A tyrosine sits on a strand of our target, with a proline and a leucine to one side and a run of acidic residues to the other. The target is a DUF2750 domain-containing protein from the Vibrio harveyi group, and the binder is a nanobody.

Here is the target: MIHNEQDFRDWLDAQLSEDIPERIIAFNINIYESPFLIEIVGSEEFDLDNEDWACNEDWLPKKRQIEVSESLFGSSWQTAEQTLCQFTKQYVNSCCSISQKALSNKSLSIGFVDGNLNIVKHT

And here is the starting nanobody, numbered sequentially along the chain: QVQLVESGGGLVQPGGSLRLSCAASGFTSDFRRMNWYRQVPGQGLEWVTSIFVDGDTFYADSVKGRFTVSRDNPKSTVSLQMNSLKPEDTGVYYCMAPDRYTRGKEHWGQGTQVTVSS

Every structure and effect on binding here is a model's presumably reasonable guess, not a measurement.

The starting design is our current lead. Round one changes its CDR2 loop, Phe52 to Arg and Phe58 to Leu. Phe52 rests against the target's Tyr32 and Gln65, and Phe58 against its Pro35 and Leu37. Together, the substitutions are predicted to strongly disfavor binding. No reliable pose emerges. Losing both rings may cost too much packing, but we cannot divide the blame.

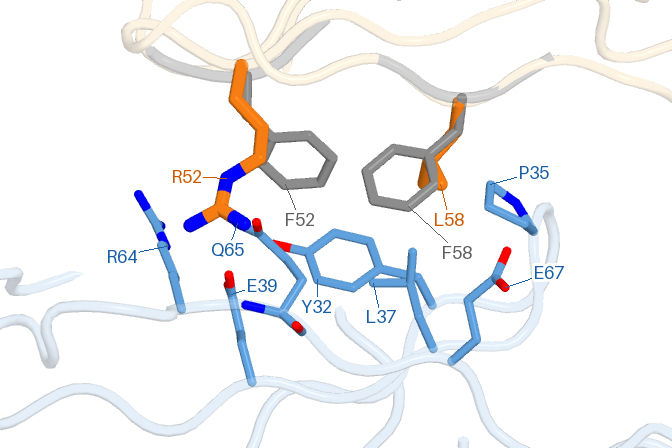
Phe52 to Arg and Phe58 to Leu are overlaid on the earlier pose, with old side chains gray, new ones orange, and target residues, including Tyr32, Pro35 and Leu37, blue. The close-ups each come from a single predicted structure, whose polar contacts are dashed; the text goes by what most predictions agree on, which may be fewer bonds.

Round two takes Phe52 to Met alone, replacing the ring beside the target's Tyr32 and Gln65. The modelled interaction loses much of its strength against the current lead. Methionine reaches Gln65 but not Tyr32, so in these surroundings the contact between rings seems to matter.

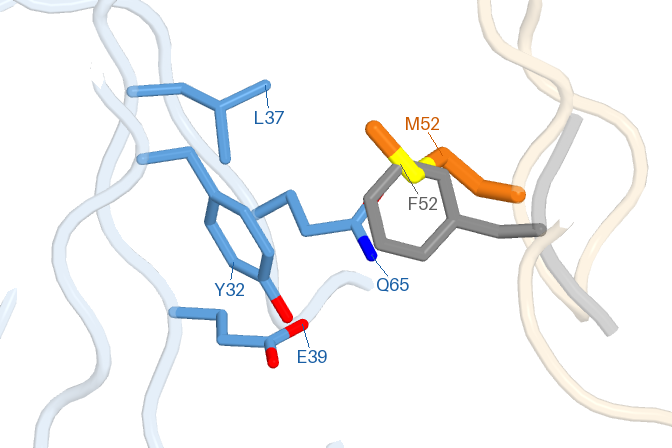
Phe52 to Met is shown with target Tyr32, Leu37 and Gln65.

Round three pairs Phe58 to Asp, over the target's Pro35 and Leu37, with Arg103 to Lys in CDR3. On the target, that arginine lies against Glu51, Cys55 and Leu117 and forms a salt bridge with Glu51. It also hydrogen-bonds to the backbone of Phe112 and Gly115, while its own backbone bonds to Asp52. Predicted affinity sinks far below the current lead's, and the pose is uncertain. Aspartate suits a greasy patch poorly, and lysine lacks arginine's fan of hydrogen-bond donors, so either could be responsible.

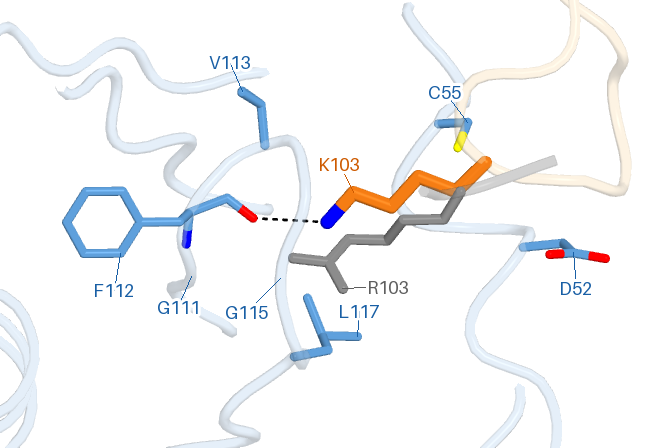
Arg103 to Lys is shown with target Asp52, Cys55, Phe112 and Gly115.

Round four takes Phe58 to Tyr, again over the target's Pro35 and Leu37. The computed verdict is an improvement, and this becomes the current lead. The ring keeps both partners and now also reaches the target's Glu67. Presumably the hydroxyl suits the polar edge of this hydrophobic patch.

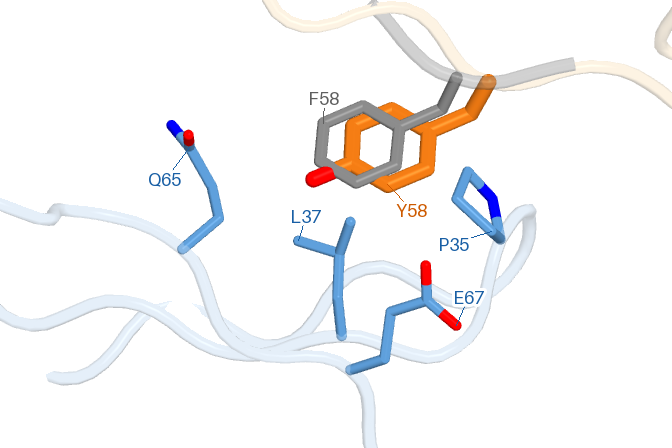
Phe58 to Tyr is shown with target Pro35, Leu37 and Glu67.

Round five makes Phe52 to Leu and Tyr58 to Leu. Between them, these rings cover the target's Tyr32, Pro35, Leu37, Gln65 and Glu67. Applied to the current lead, the pair is expected to weigh heavily against binding. The model cannot place the variant with confidence, which suggests that being hydrophobic at both positions is not enough.

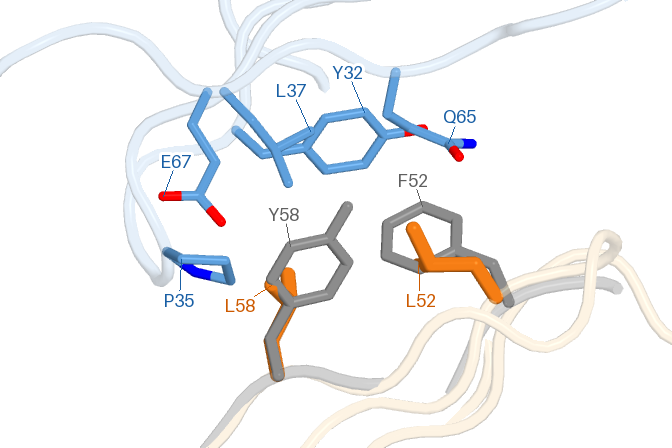
Phe52 to Leu and Tyr58 to Leu are overlaid on the earlier pose, near target Tyr32, Pro35 and Leu37.

Round six tries Phe52 to Met with Tyr58 in place, where the phenylalanine touches the target's Tyr32, Leu37 and Gln65. The predicted interaction is far weaker than the current lead's. Only the Gln65 contact survives, and Tyr58 apparently cannot make up the difference.

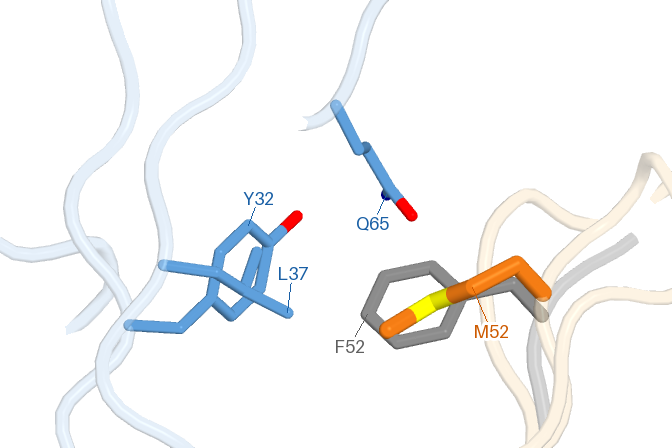
Phe52 to Met appears beside target Tyr32, Leu37 and Gln65.

Round seven takes Tyr58 to Thr, replacing the ring on the target's Pro35, Leu37 and Glu67. Computed affinity falls below the current lead's. Threonine, probably too short, makes no lasting contact, and the pose shifts. The binder's Arg32 leaves the target's Glu57 for its Asn56 and Asp58, while the binder's Arg33 takes over the salt bridge to Glu57.

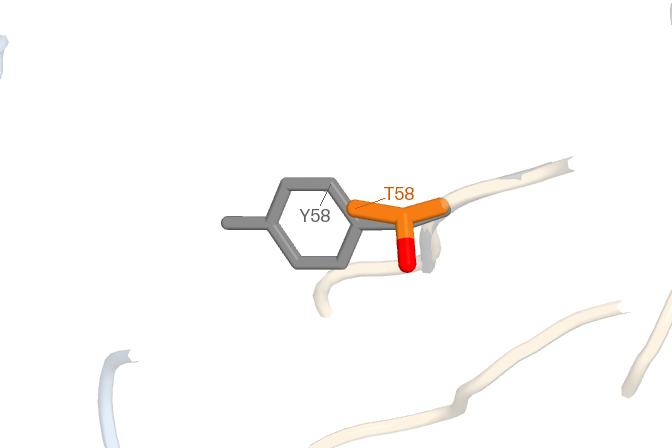
Tyr58 to Thr is shown with the old binder overlaid on the new pose and no target residue close enough to draw.

Round eight combines Arg32 to Tyr, in CDR1, with Arg103 to Asn. Arg32 forms salt bridges with the target's Glu39 and Glu57, though close to its like-charged Arg64, and Arg103 pairs with its Glu51. The prediction is a large regression from the current lead, with no dependable pose. Removing positive charges that face acidic residues is a plausible cause, though neither substitution is isolated.

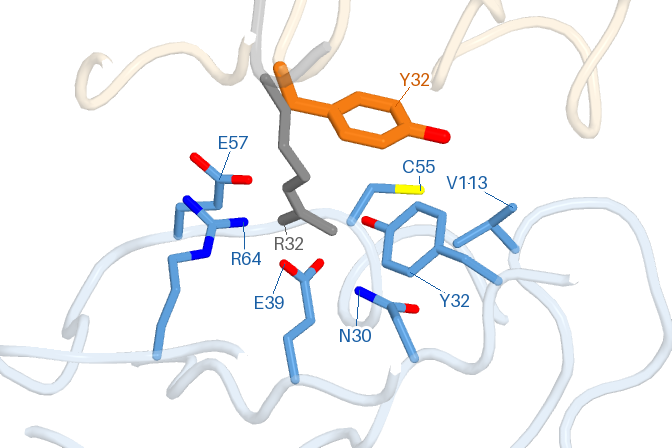
Arg32 to Tyr is shown with target Glu39, Glu57 and Arg64.

Round nine makes Thr28 to Leu and Arg33 to Asp, both in CDR1. Thr28 has no regular partner, while Arg33 leans on the target's Tyr32 and hydrogen-bonds to the backbone of its Ser34. The pair is predicted to be binding-neutral, and we keep the current lead. Neither new residue holds a contact, so Arg33's interactions seem to bring little net benefit.

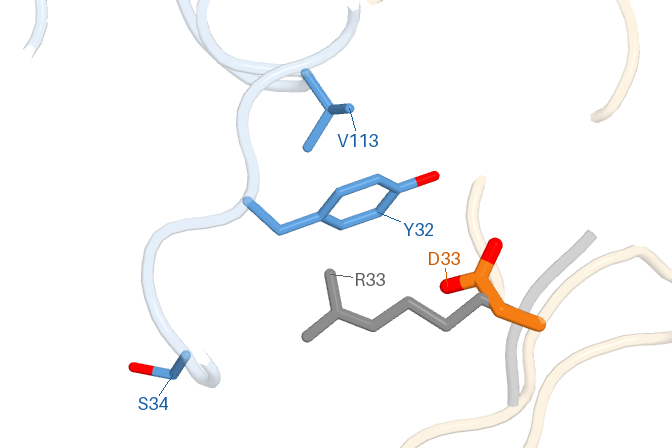
Arg33 to Asp is shown with target Tyr32, Ser34 and Val113.

Round ten makes Arg103 to His and Glu106 to Gln in CDR3. Arg103 has its network around the target's Glu51, and Glu106 sits near the target's like-charged Asp114. The modelled interaction loses a great deal of strength against the current lead. Histidine lies against the target's Asp114 and Gly115, and glutamine finds no steady partner. Any relief from repulsion is probably outweighed by losing the arginine's salt bridge and hydrogen bonds.

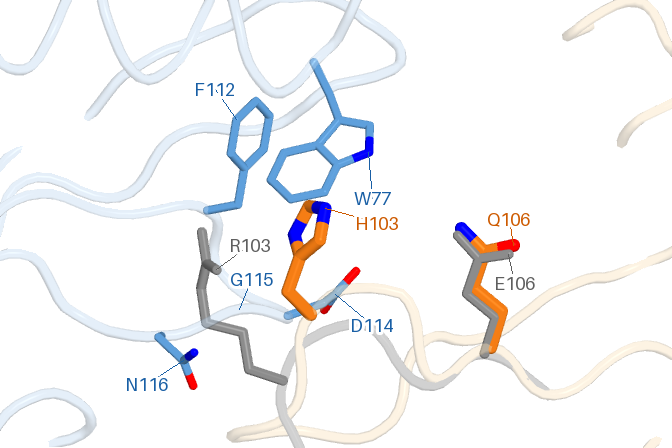
Arg103 to His and Glu106 to Gln are shown near target Asp114 and Gly115, with the old binder overlaid on the new pose.

Round eleven changes only Arg103 to Phe, among the target's Glu51, Cys55 and Leu117. Expected affinity drops far below the current lead's, and no convincing pose is found. This time the loss belongs to position 103, likely because a phenyl ring offers bulk without charge or hydrogen-bond donors.

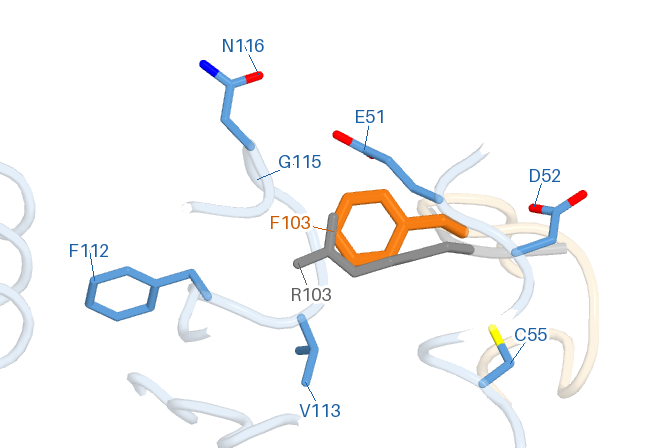
Arg103 to Phe is overlaid on the earlier pose, near target Glu51, Cys55 and Phe112.

Round twelve takes Asp56 to Gln, at a CDR2 position that only grazes the target's Gln65. The computed verdict is essentially no change, and the current lead stays. Glutamine makes no persistent contact, so there seems to be little at stake here in this design.

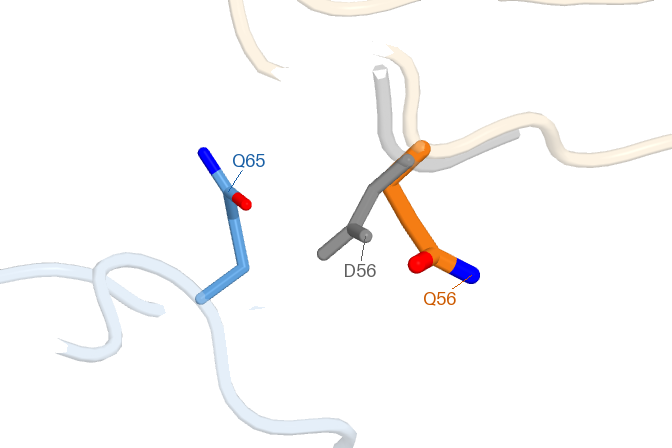
Asp56 to Gln is shown with target Gln65.

Round thirteen makes Arg33 to Ile and Thr102 to Ile. Arg33 meets the target's Tyr32 and Ser34, while Thr102, in CDR3, brushes its Asp52 and Cys55. The pair is predicted to favor binding, and both substitutions join the current lead. Ile33 keeps the Tyr32 contact without the bond to Ser34, Ile102 remains marginal, and the binder's Asp56 gains a hydrogen bond to the target's Gln65. A compact hydrophobic side chain may suit the tyrosine ring, but we cannot credit either isoleucine alone.

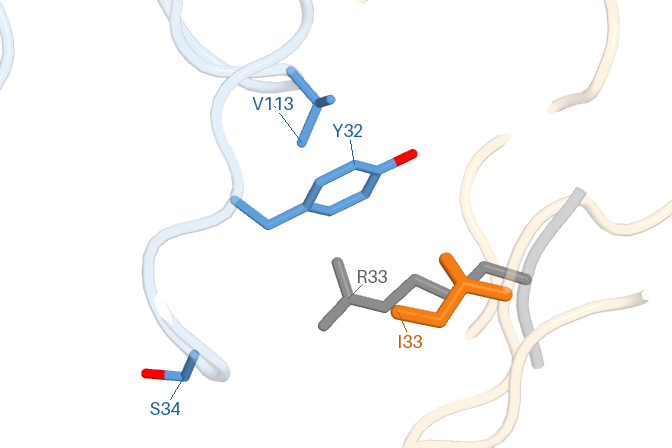
Arg33 to Ile is shown with target Tyr32, Ser34 and Val113.

Round fourteen takes Tyr58 to Trp, on the target's Pro35, Leu37 and Glu67. The modelled interaction loses strength against the current lead. Tryptophan touches the same residues, and the binder's framework Trp47 gains a hydrogen bond to the backbone of target Ser34. However, the binder's Asp56 loses its salt bridge to target Lys63 and its bond to Gln65. Perhaps the larger ring disturbs how CDR2 sits.

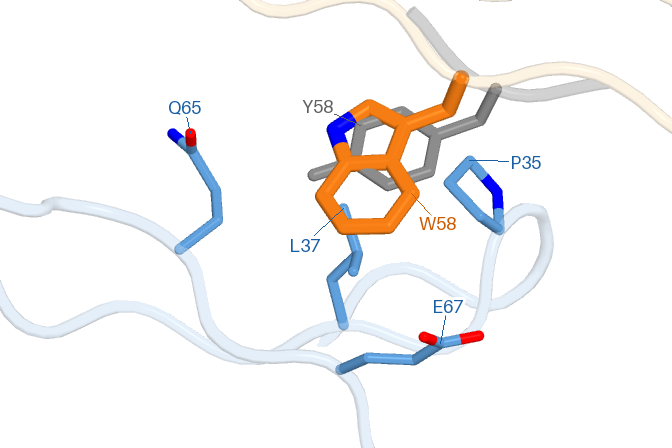
Tyr58 to Trp is shown with target Pro35, Leu37 and Glu67.

Round fifteen combines Asn35 to Ser with Phe52 to Met. Asn35, in CDR1, just reaches the target's Ser34, and Phe52 rests on its Tyr32, Leu37 and Gln65. Predicted affinity rises above the current lead's, and both substitutions are kept. Ser35 has no stable contact, Met52 touches only Gln65, and the binder's Asp54 gains a salt bridge to the target's Lys63. Remember that this methionine fared badly twice with that same contact, so its own packing does not explain the reversal. Ser35, the earlier isoleucines, or both may change what fits here.

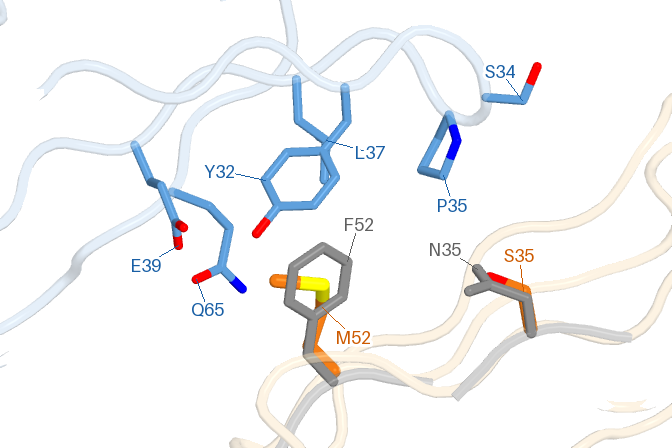
Asn35 to Ser and Phe52 to Met are shown with target Tyr32, Ser34 and Gln65.

Round sixteen makes Ile33 to Tyr and Tyr58 to Val. Ile33 sits on the target's Tyr32, and Tyr58 on its Pro35, Leu37 and Glu67. The prediction is a large step back from the current lead. The new tyrosine still meets Tyr32, but valine misses Glu67. The binder's Asp54 loses its bridge to target Lys63, and both it and Asp56 lose their bonds to Gln65. Added bulk at 33 or lost reach at 58 could be unsettling CDR2.

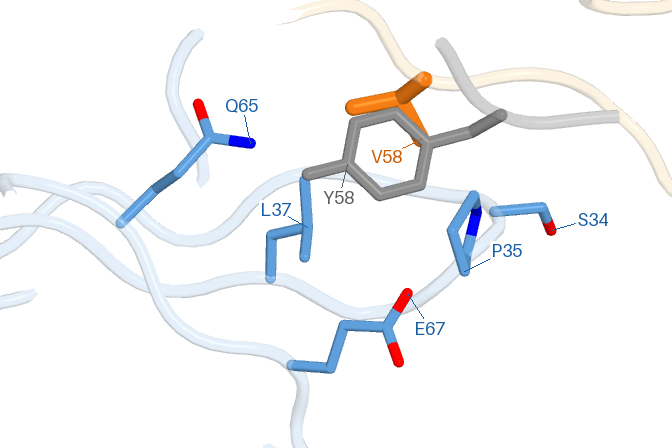
Tyr58 to Val is shown with target Pro35, Leu37 and Glu67.

The best design, then, comes from round fifteen and is predicted to bind far better than the start. It carries Arg33 to Ile, Asn35 to Ser, Phe52 to Met, Phe58 to Tyr and Thr102 to Ile.

Here is its sequence: QVQLVESGGGLVQPGGSLRLSCAASGFTSDFRIMSWYRQVPGQGLEWVTSIMVDGDTYYADSVKGRFTVSRDNPKSTVSLQMNSLKPEDTGVYYCMAPDRYIRGKEHWGQGTQVTVSS

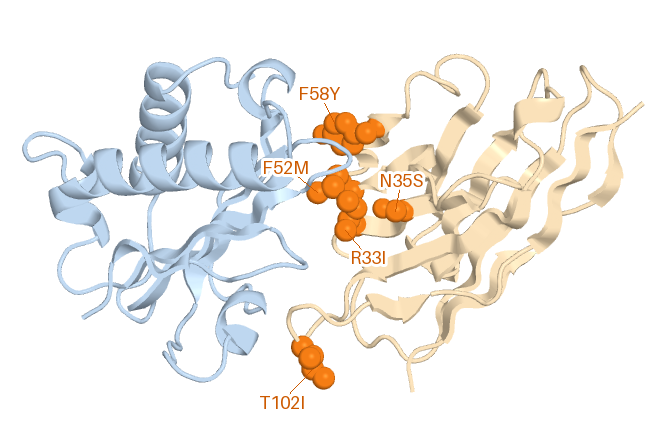
The whole final complex has the target pale blue, the binder pale orange, and side chains that differ from the start as orange spheres.

So what does this target want? The predictions favor arginine at binder position 103, engaging the target's Glu51 and nearby backbone, and tyrosine at 58, spanning its Pro35, Leu37 and Glu67. The favored design also lays Trp47 against target Ser34 and Pro35, and it matches charges locally, with Arg32 facing target Glu39 and Glu57, and Asp54 and Asp56 facing target Lys63.

Around the target's Tyr32, the preference depends on context. Isoleucine at 33 is favored in company with Ile102, and methionine at 52 overtakes phenylalanine only in the design that also has those isoleucines and Ser35. The predictions discourage replacing Arg103, putting a short side chain or a larger ring at 58, and giving up the ring at 52 while its neighbors remain as they began.